Engineer: The target is a PIN domain-containing protein from Thermococcaceae, with this sequence: MGEDKKKLYDTNVLIDLVKSGENPGDGYTTALNLVEYPKGVSLDLGVLIPSPKEYALAVKLSEKLVKAGTPVPAVDVIIAAVAISRGMTLVTKDRHFSRIKKVAPELRLELVE

Our starting minibinder has 94 residues: LPIYTVRVEVIAAAKESLDLILAVLKKMFEPLAGDHPATLKSSIEFNKKTGLWELSAVIKTTSKRLADIVEKFVRILKKNNPDEPSVKVEVKKN

Here is the predicted structure of the unmutated complex.
């Protein structure tokens, strides 16, 4: 049962939400995503700052991804680490996150078009 | 035109948190200021007494929209990150 309705929106989804004028309500994004797309501040989303623990998790995930021969950009690994640490579902168009889910099956991932 | 001064102070254990917040502030200027003058002065310093990093950022602009959105962004950060960073914002109109 748990609260798995908390959603973390990746940059490519923020872009679509701003363009459509749809307000997602009680969702989240990270400050990393807002660096990529500052217009996302116009959405009524919560904004998370990655913690030191989440940066450390991202380093561990990145090491696993490199050893598996499937590296992923650091920003995406950090965003995934935030989603894992906070028990959120990451909503994204980017299939790179499927590589992260292979080394971190606890990642909840919602791939959208 | 009135001049809005937005002062942002952030204290955190991780310098990366301050770097990230400052990066967002810098990126807001072009899309939000429009034709209004806007300046950002900032510094990040380590406080040896507390062992914590401190960001000071001062934004001056004639754009009410930029001032309001910066204030909203900082207040959202405070609400969503209650343990860290510690965030303060003040807005003055002249």
């Amino acid at each position: 049962m748990g609260e798995d309705k908390k959603k973390l929106y990746d940059t490519n989804v923020l872009i679509d939400l701003v363009k459509s004028g749809e307000n997602p309500g009680d969702g989240y994004t990270t400050a990393l995503n807002l660096v990529e797309y500052p217009k996302g501040v116009s959405l009524d989303l919560g904004v998370l700052i990655p913690s030191p623990k989440e940066y450390a998790l991202a380093v561990k995930l990145s090491e696993k991804l490199v050893k598996a021969g499937t590296p992923v950009p650091a920003v995406d690994v950090i965003i995934a680490a935030v989603a894992i640490s906070r028990g959120m579902t990451l909503v994204t168009k980017d299939r790179h996150f499927s590589r992260i889910k292979k080394v971190a099956p606890e990642l909840r991932l919602e791939l959208v078009e | 035109l009135p001049i809005y001064t937005v002062r942002v102070e952030v204290i955190a254990a991780a310098k990366e948190s301050l770097d990230l917040i400052l990066a967002v502030l810098k990126k807001m200027f072009e899309p939000l200021a429009g034709d209004h003058p806007a300046t950002l002065k900032s510094s990040i310093e380590f406080n040896k007494k507390t062992g914590l990093w401190e960001l000071s950022a001062v934004i001056k602009t004639t754009s009410k929209r930029l001032a309001d959105i910066v204030e909203k962004f900082v207040r959202i950060l405070k609400k969503n990150n209650p343990d860290e960073p510690s965030v303060k914002v003040e807005v003055k109109k002249n």

Where do they meet?

Analyst: On a largely hydrophobic patch of the target, formed by helical residues such as A31, L34 and V41 and a stretch of strand and loop from G46 to P50. The binder covers it with two helices and a loop. The structures and outcomes here all come from computational prediction, not measurement. Each variant is compared with the template, the best design so far, and every edit is in the binder.

Engineer: Does the M28R variant outperform the template at binding?

Analyst: No, it is predicted to underperform badly. Binder M28, in helix 1, rests against target V41, and with arginine there is no reliable bound arrangement. A charged group probably suits that nonpolar contact poorly.

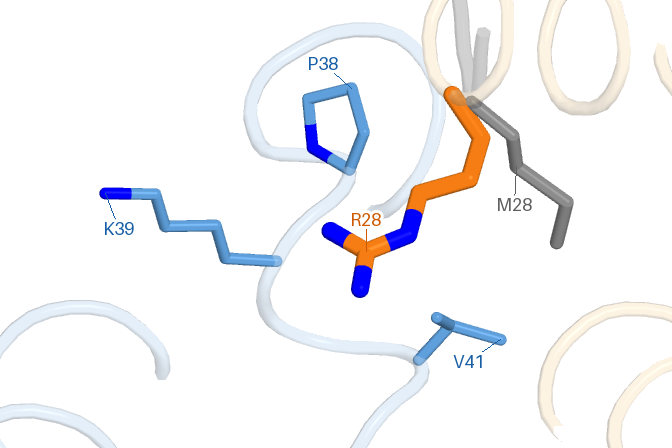
M28R near target P38, K39 and V41, with the old side chain gray, the new one orange and target residues blue. Here and below, any dashes link polar atoms that lie close in one sampled model; only those that persist from model to model count as bonds in the text.

Engineer: N81E: keep or toss?

Analyst: Toss; predicted binding worsens sharply. Binder N81, in the loop after helix 2, hydrogen-bonds to the backbone of target V47 and I49 and leans on I49. The variant has no convincing fit. Asparagine's amide both donates and accepts hydrogen bonds, which the longer, charged glutamate probably cannot reproduce.

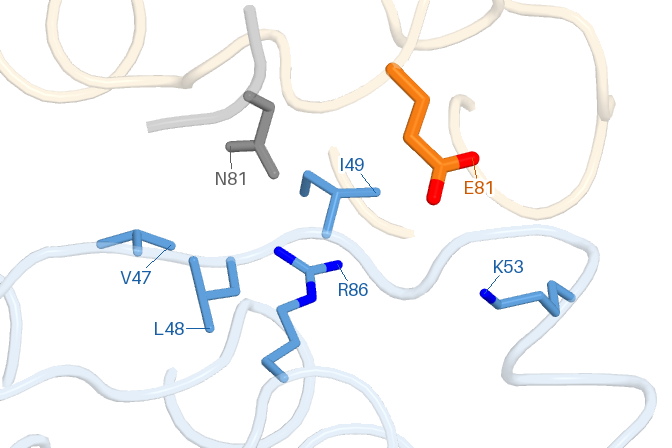
N81E laid onto the earlier design's pose, near target V47, L48 and I49.

Engineer: Would swapping the template for K72R improve our design?

Analyst: No, it is a lateral change in the predictions. Binder K72, in helix 2, forms a salt bridge with target D44. Arginine instead hydrogen-bonds to the backbone of target V41 and L43, apparently an even trade. Lysine stays.

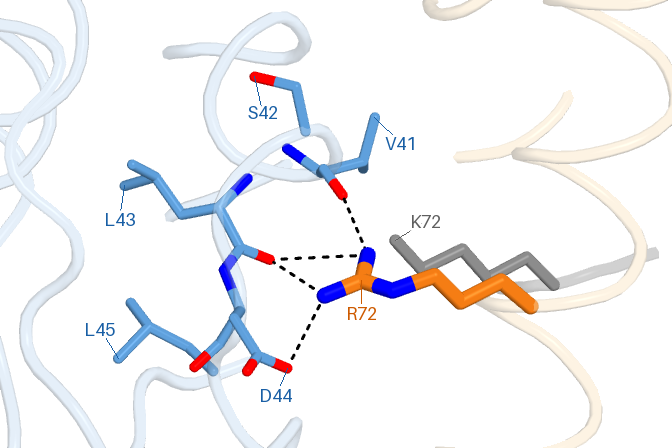
K72R beside target V41, L43 and D44.

Engineer: Is binding worse or better with E16D?

Analyst: Neither; computed binding is about the same. This helix 1 residue lies against target Y55 both before and after, so one carbon less seems to matter little. Glutamate stays.

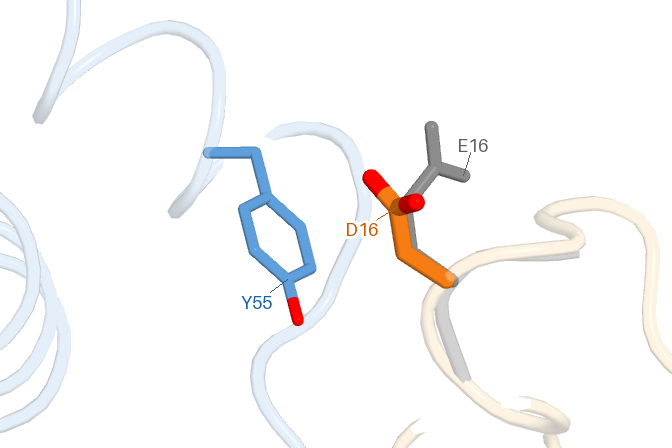
E16D beside target Y55.

Engineer: After N81R, does the binder attach better than before?

Analyst: No, it is expected to attach far less well. Where asparagine bonds to the backbone of target V47 and I49, arginine leaves the binder's placement uncertain. It can donate hydrogen bonds, but is probably too long to make these.

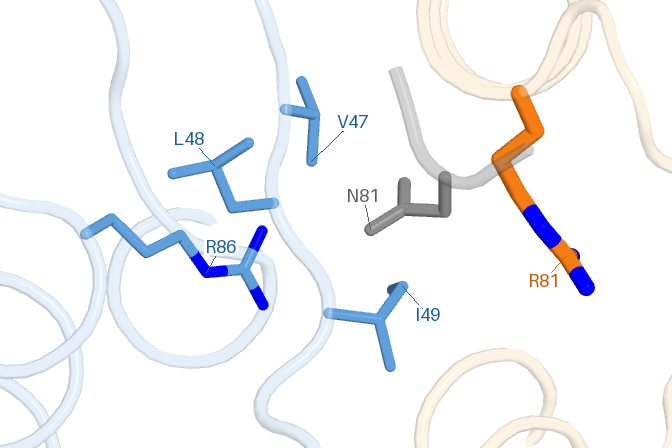
N81R near target V47, L48, I49 and R86.

Engineer: Could L77F boost affinity?

Analyst: No, predicted binding falls steeply. Binder L77, in helix 2, sits against target V47 and I49, and phenylalanine yields no dependable complex. The ring is hydrophobic too, so its bulk is the likely problem.

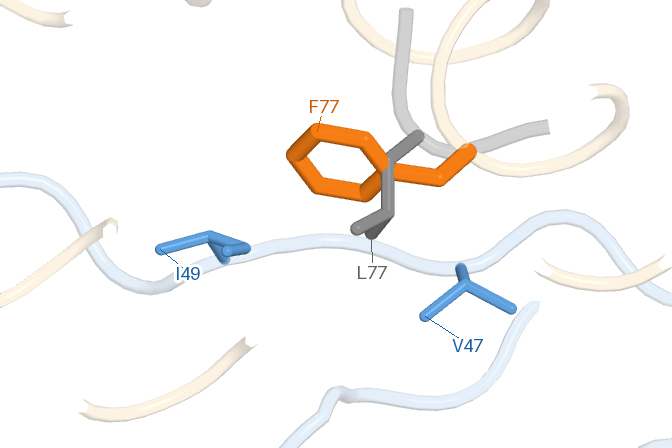
L77F beside target V47 and I49.

Engineer: Does L77V outperform the template?

Analyst: Yes, it is predicted to bind better, and it becomes the template. Valine touches the same target residues as leucine, V47 and I49. Taken with phenylalanine, this suggests that a compact hydrophobic side chain lets helix 2 settle more comfortably.

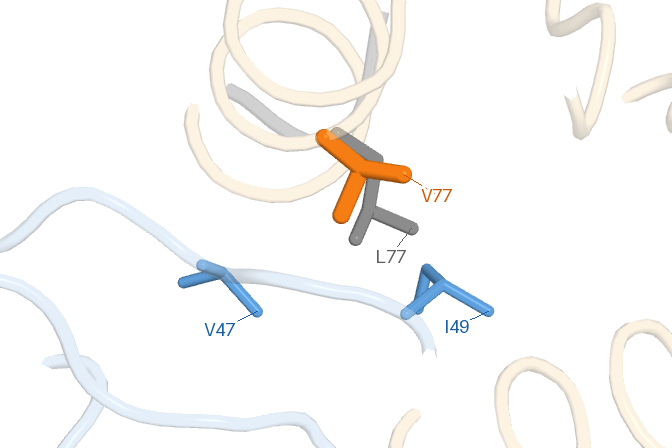
L77V beside target V47 and I49.

Engineer: Keep or toss V24A, binding-wise?

Analyst: Toss; modelled binding is far worse. From helix 1, binder V24 nestles among target A31, L34 and V35, whereas alanine only grazes V35. Removing two methyl groups probably leaves a gap in the hydrophobic core of the interface.

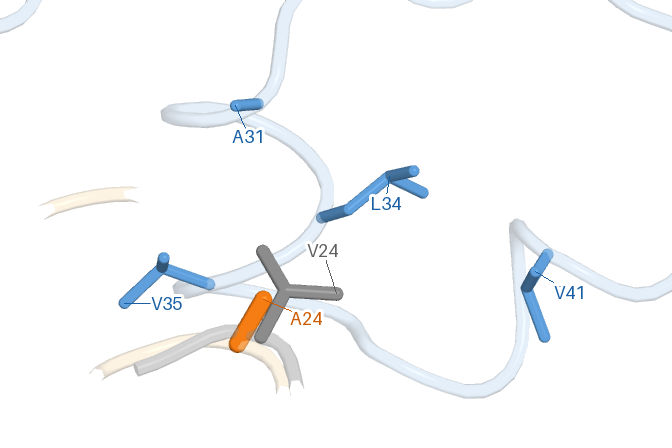
V24A near target A31, L34 and V35.

Engineer: Would switching to L20E be an improvement?

Analyst: No, a large predicted setback. Binder L20, also in helix 1, contacts target A31, L32 and P50. Glutamate gives no trustworthy placement, plausibly because those nonpolar neighbours cannot compensate for burying a charge.

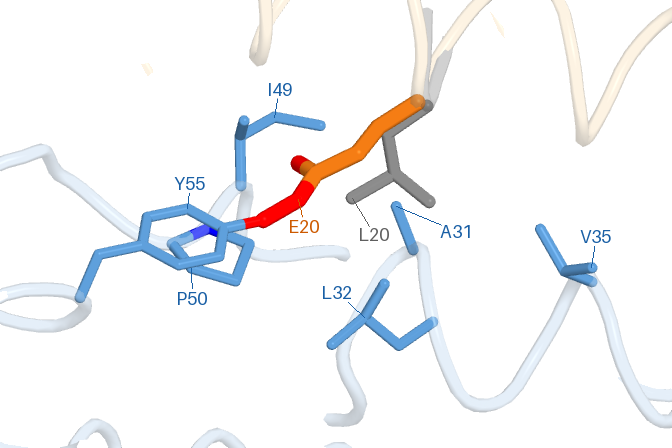
L20E near target A31, L32 and P50.

Engineer: Does E16L make binding worse or better?

Analyst: Neither, by prediction, so the template stands. Leucine meets target Y55 just as glutamate and aspartate do, which suggests this contact does not need a charge.

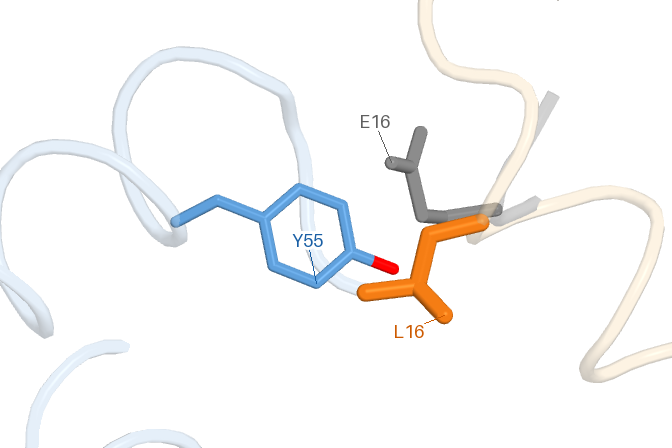
E16L beside target Y55.

Engineer: Does the binder attach better with N80H?

Analyst: No, it is predicted to attach less well. Binder N80, at the end of helix 2, touches target G46 and hydrogen-bonds to the backbone of target V47. Histidine keeps G46 and reaches target Y28, but loses the hydrogen bond, which seems to outweigh the gain.

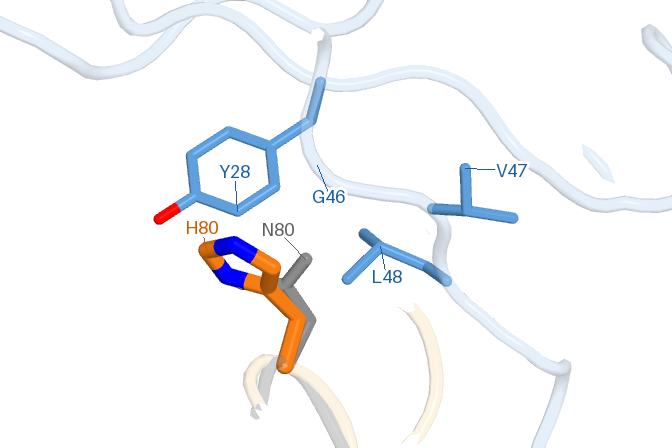
N80H near target Y28, G46 and V47.

Engineer: Might N80L strengthen binding?

Analyst: No, it is expected to weaken it greatly, and no clear binding mode emerges. Leucine is close to asparagine in size, but its side chain cannot hydrogen-bond to the target's V47 backbone, which may explain the loss.

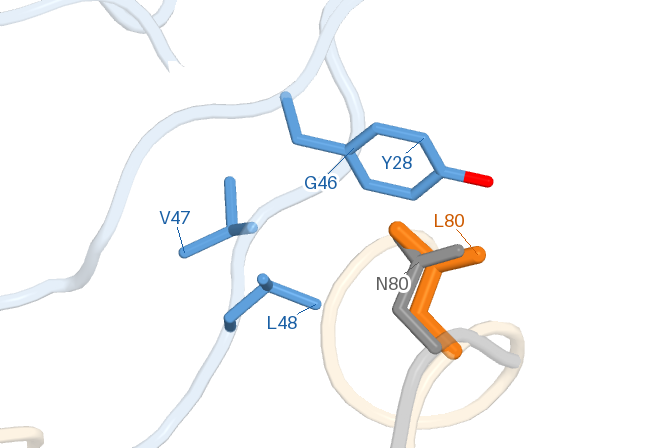
N80L near target Y28, G46 and V47.

Engineer: Does E84K beat the template at binding?

Analyst: No, it falls far behind in the predictions. Neither side chain at this loop position touches the target steadily. Yet binder F73 loses target L34, binder P85 loses target I49, and binder N80 loses its bond to the target's V47 backbone. Reversing the charge may shift the loop or the binder's seating, though the contacts do not show how.

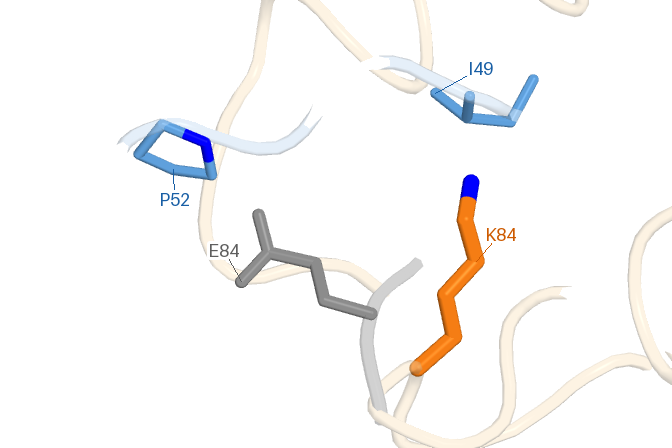
E84K with target I49 and P52.

Engineer: And A23Y: keep or toss?

Analyst: Toss; computed binding is much worse. Binder A23, in helix 1, just brushes target V35, and tyrosine presses against it more fully. That added contact does not explain the drop, although the ring may be too large for the space.

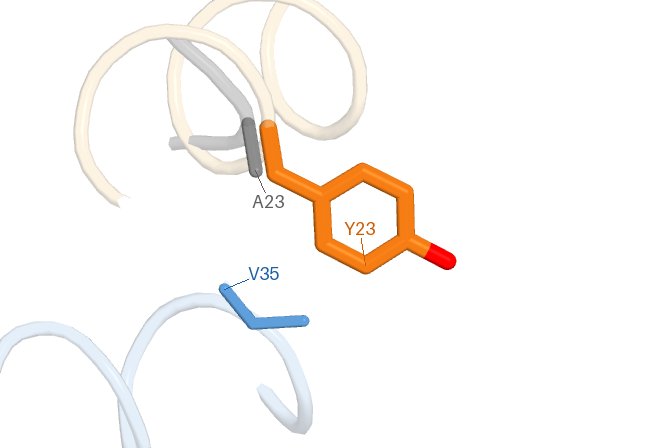
A23Y beside target V35.

Engineer: Would replacing the template with K48P help?

Analyst: No, the predicted move is sideways, and lysine stays. This binder loop position makes no lasting target contact with either residue, which fits the lack of effect.

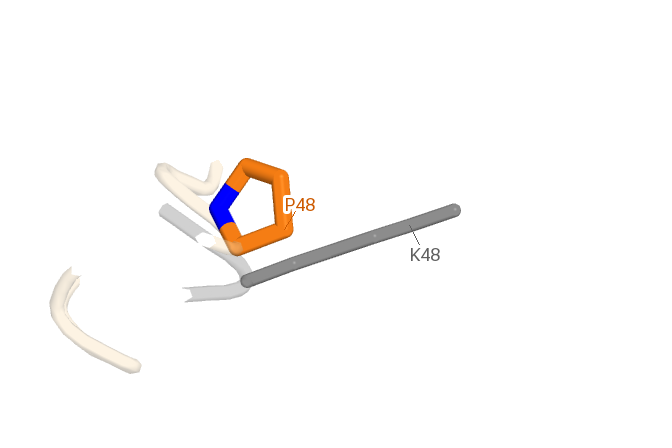
K48P, with no target residue close enough to be drawn.

Engineer: Worse or better with N81V?

Analyst: Far worse, as modelled. In the template, binder N81 bonds to the backbone of target V47 and I49 and lies against target L48 and I49. Valine gives no reliable docking, presumably because a nonpolar side chain cannot replace those bonds.

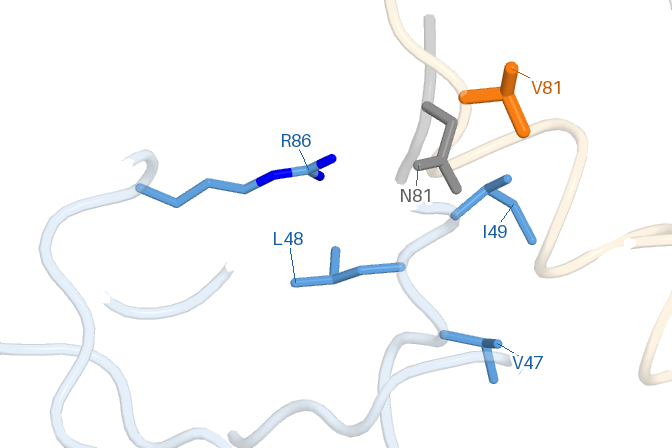
N81V near target V47, L48 and I49.

Engineer: Does N81M make the binder attach better?

Analyst: No, predicted attachment is much poorer, again without a settled placement. Methionine is flexible, but lacks the amide that appears to fasten this position to the backbone of target V47 and I49.

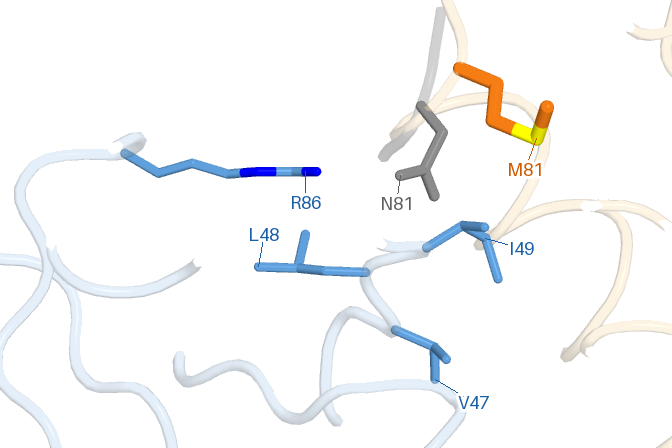
N81M near target V47, L48 and I49.

Engineer: Could N80T boost binding?

Analyst: Yes, predicted binding rises greatly, and the edit joins L77V in the template. Threonine keeps asparagine's contact with target G46 and the hydrogen bond to the V47 backbone, and also fits against target Y28, V47 and L48. Its hydroxyl probably supplies the bond that histidine and leucine miss, while its methyl group adds nonpolar contact.

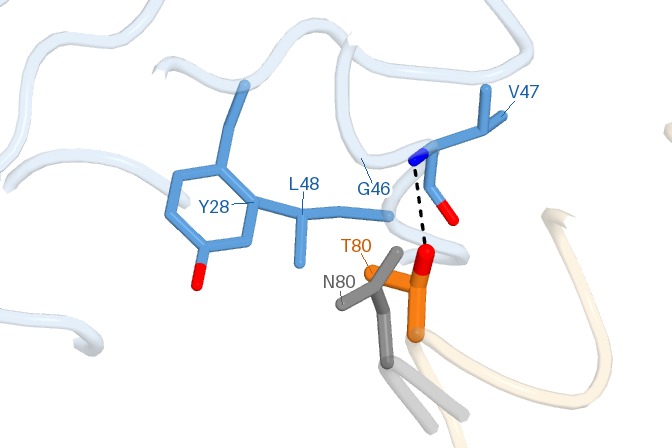
N80T near target Y28, G46, V47 and L48.

Engineer: Does K27R outperform that template?

Analyst: No, they are predicted to perform alike. Binder K27, in helix 1, rests on target V35. Arginine keeps that contact, adds target P38 and hydrogen-bonds to the backbone of target V35 and E36, while binder F73 gains target V41. Why these extra contacts bring no benefit is unclear. Lysine stays.

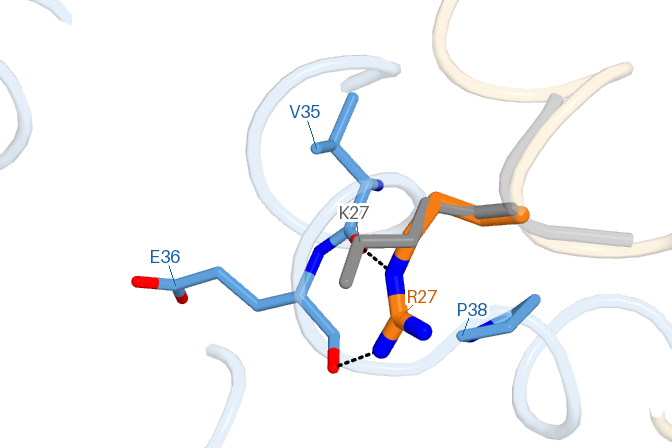
K27R near target V35, E36 and P38.

Engineer: Which design is best overall?

Analyst: L77V/N80T, which is predicted to bind far better than the start and has a confidently modelled interface. Its sequence is: LPIYTVRVEVIAAAKESLDLILAVLKKMFEPLAGDHPATLKSSIEFNKKTGLWELSAVIKTTSKRLADIVEKFVRIVKKTNPDEPSVKVEVKKN

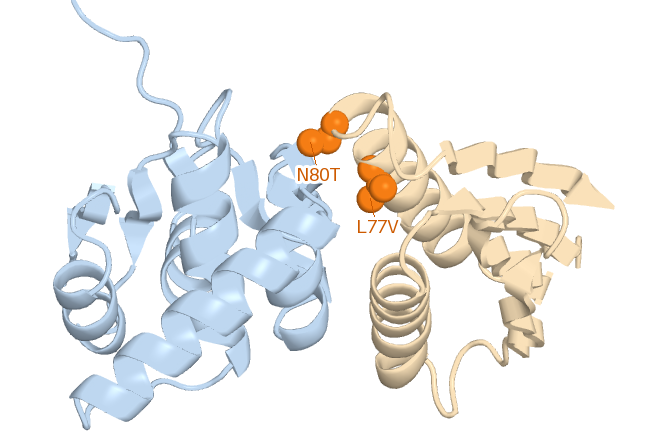
The whole final complex, with the target pale blue, the binder pale orange and the L77V/N80T side chains as orange spheres.

Engineer: So what does this target want from a binder?

Analyst: The predictions favor closely fitted hydrophobic side chains alongside hydrogen bonds to the target's backbone. On binder helix 1, L20, V24 and M28 cover the target's nonpolar patch around A31, L32, L34, V35 and V41. On helix 2, a compact valine at 77 suits target V47 and I49. Threonine at binder position 80 combines a backbone hydrogen bond with broad contact, and asparagine at 81, bonding to the backbone of target V47 and I49, is preferred to every replacement tried.

Binder positions 16, 27, 48 and 72 tolerate the edits tried without gaining from them. The predictions argue against putting a charge at binder position 20 or 28, shrinking 24, placing a large ring at 23 or 77, or giving up the hydrogen bonds at 80 and 81. They also disfavor reversing the charge at 84, even though that residue has no steady contact with the target.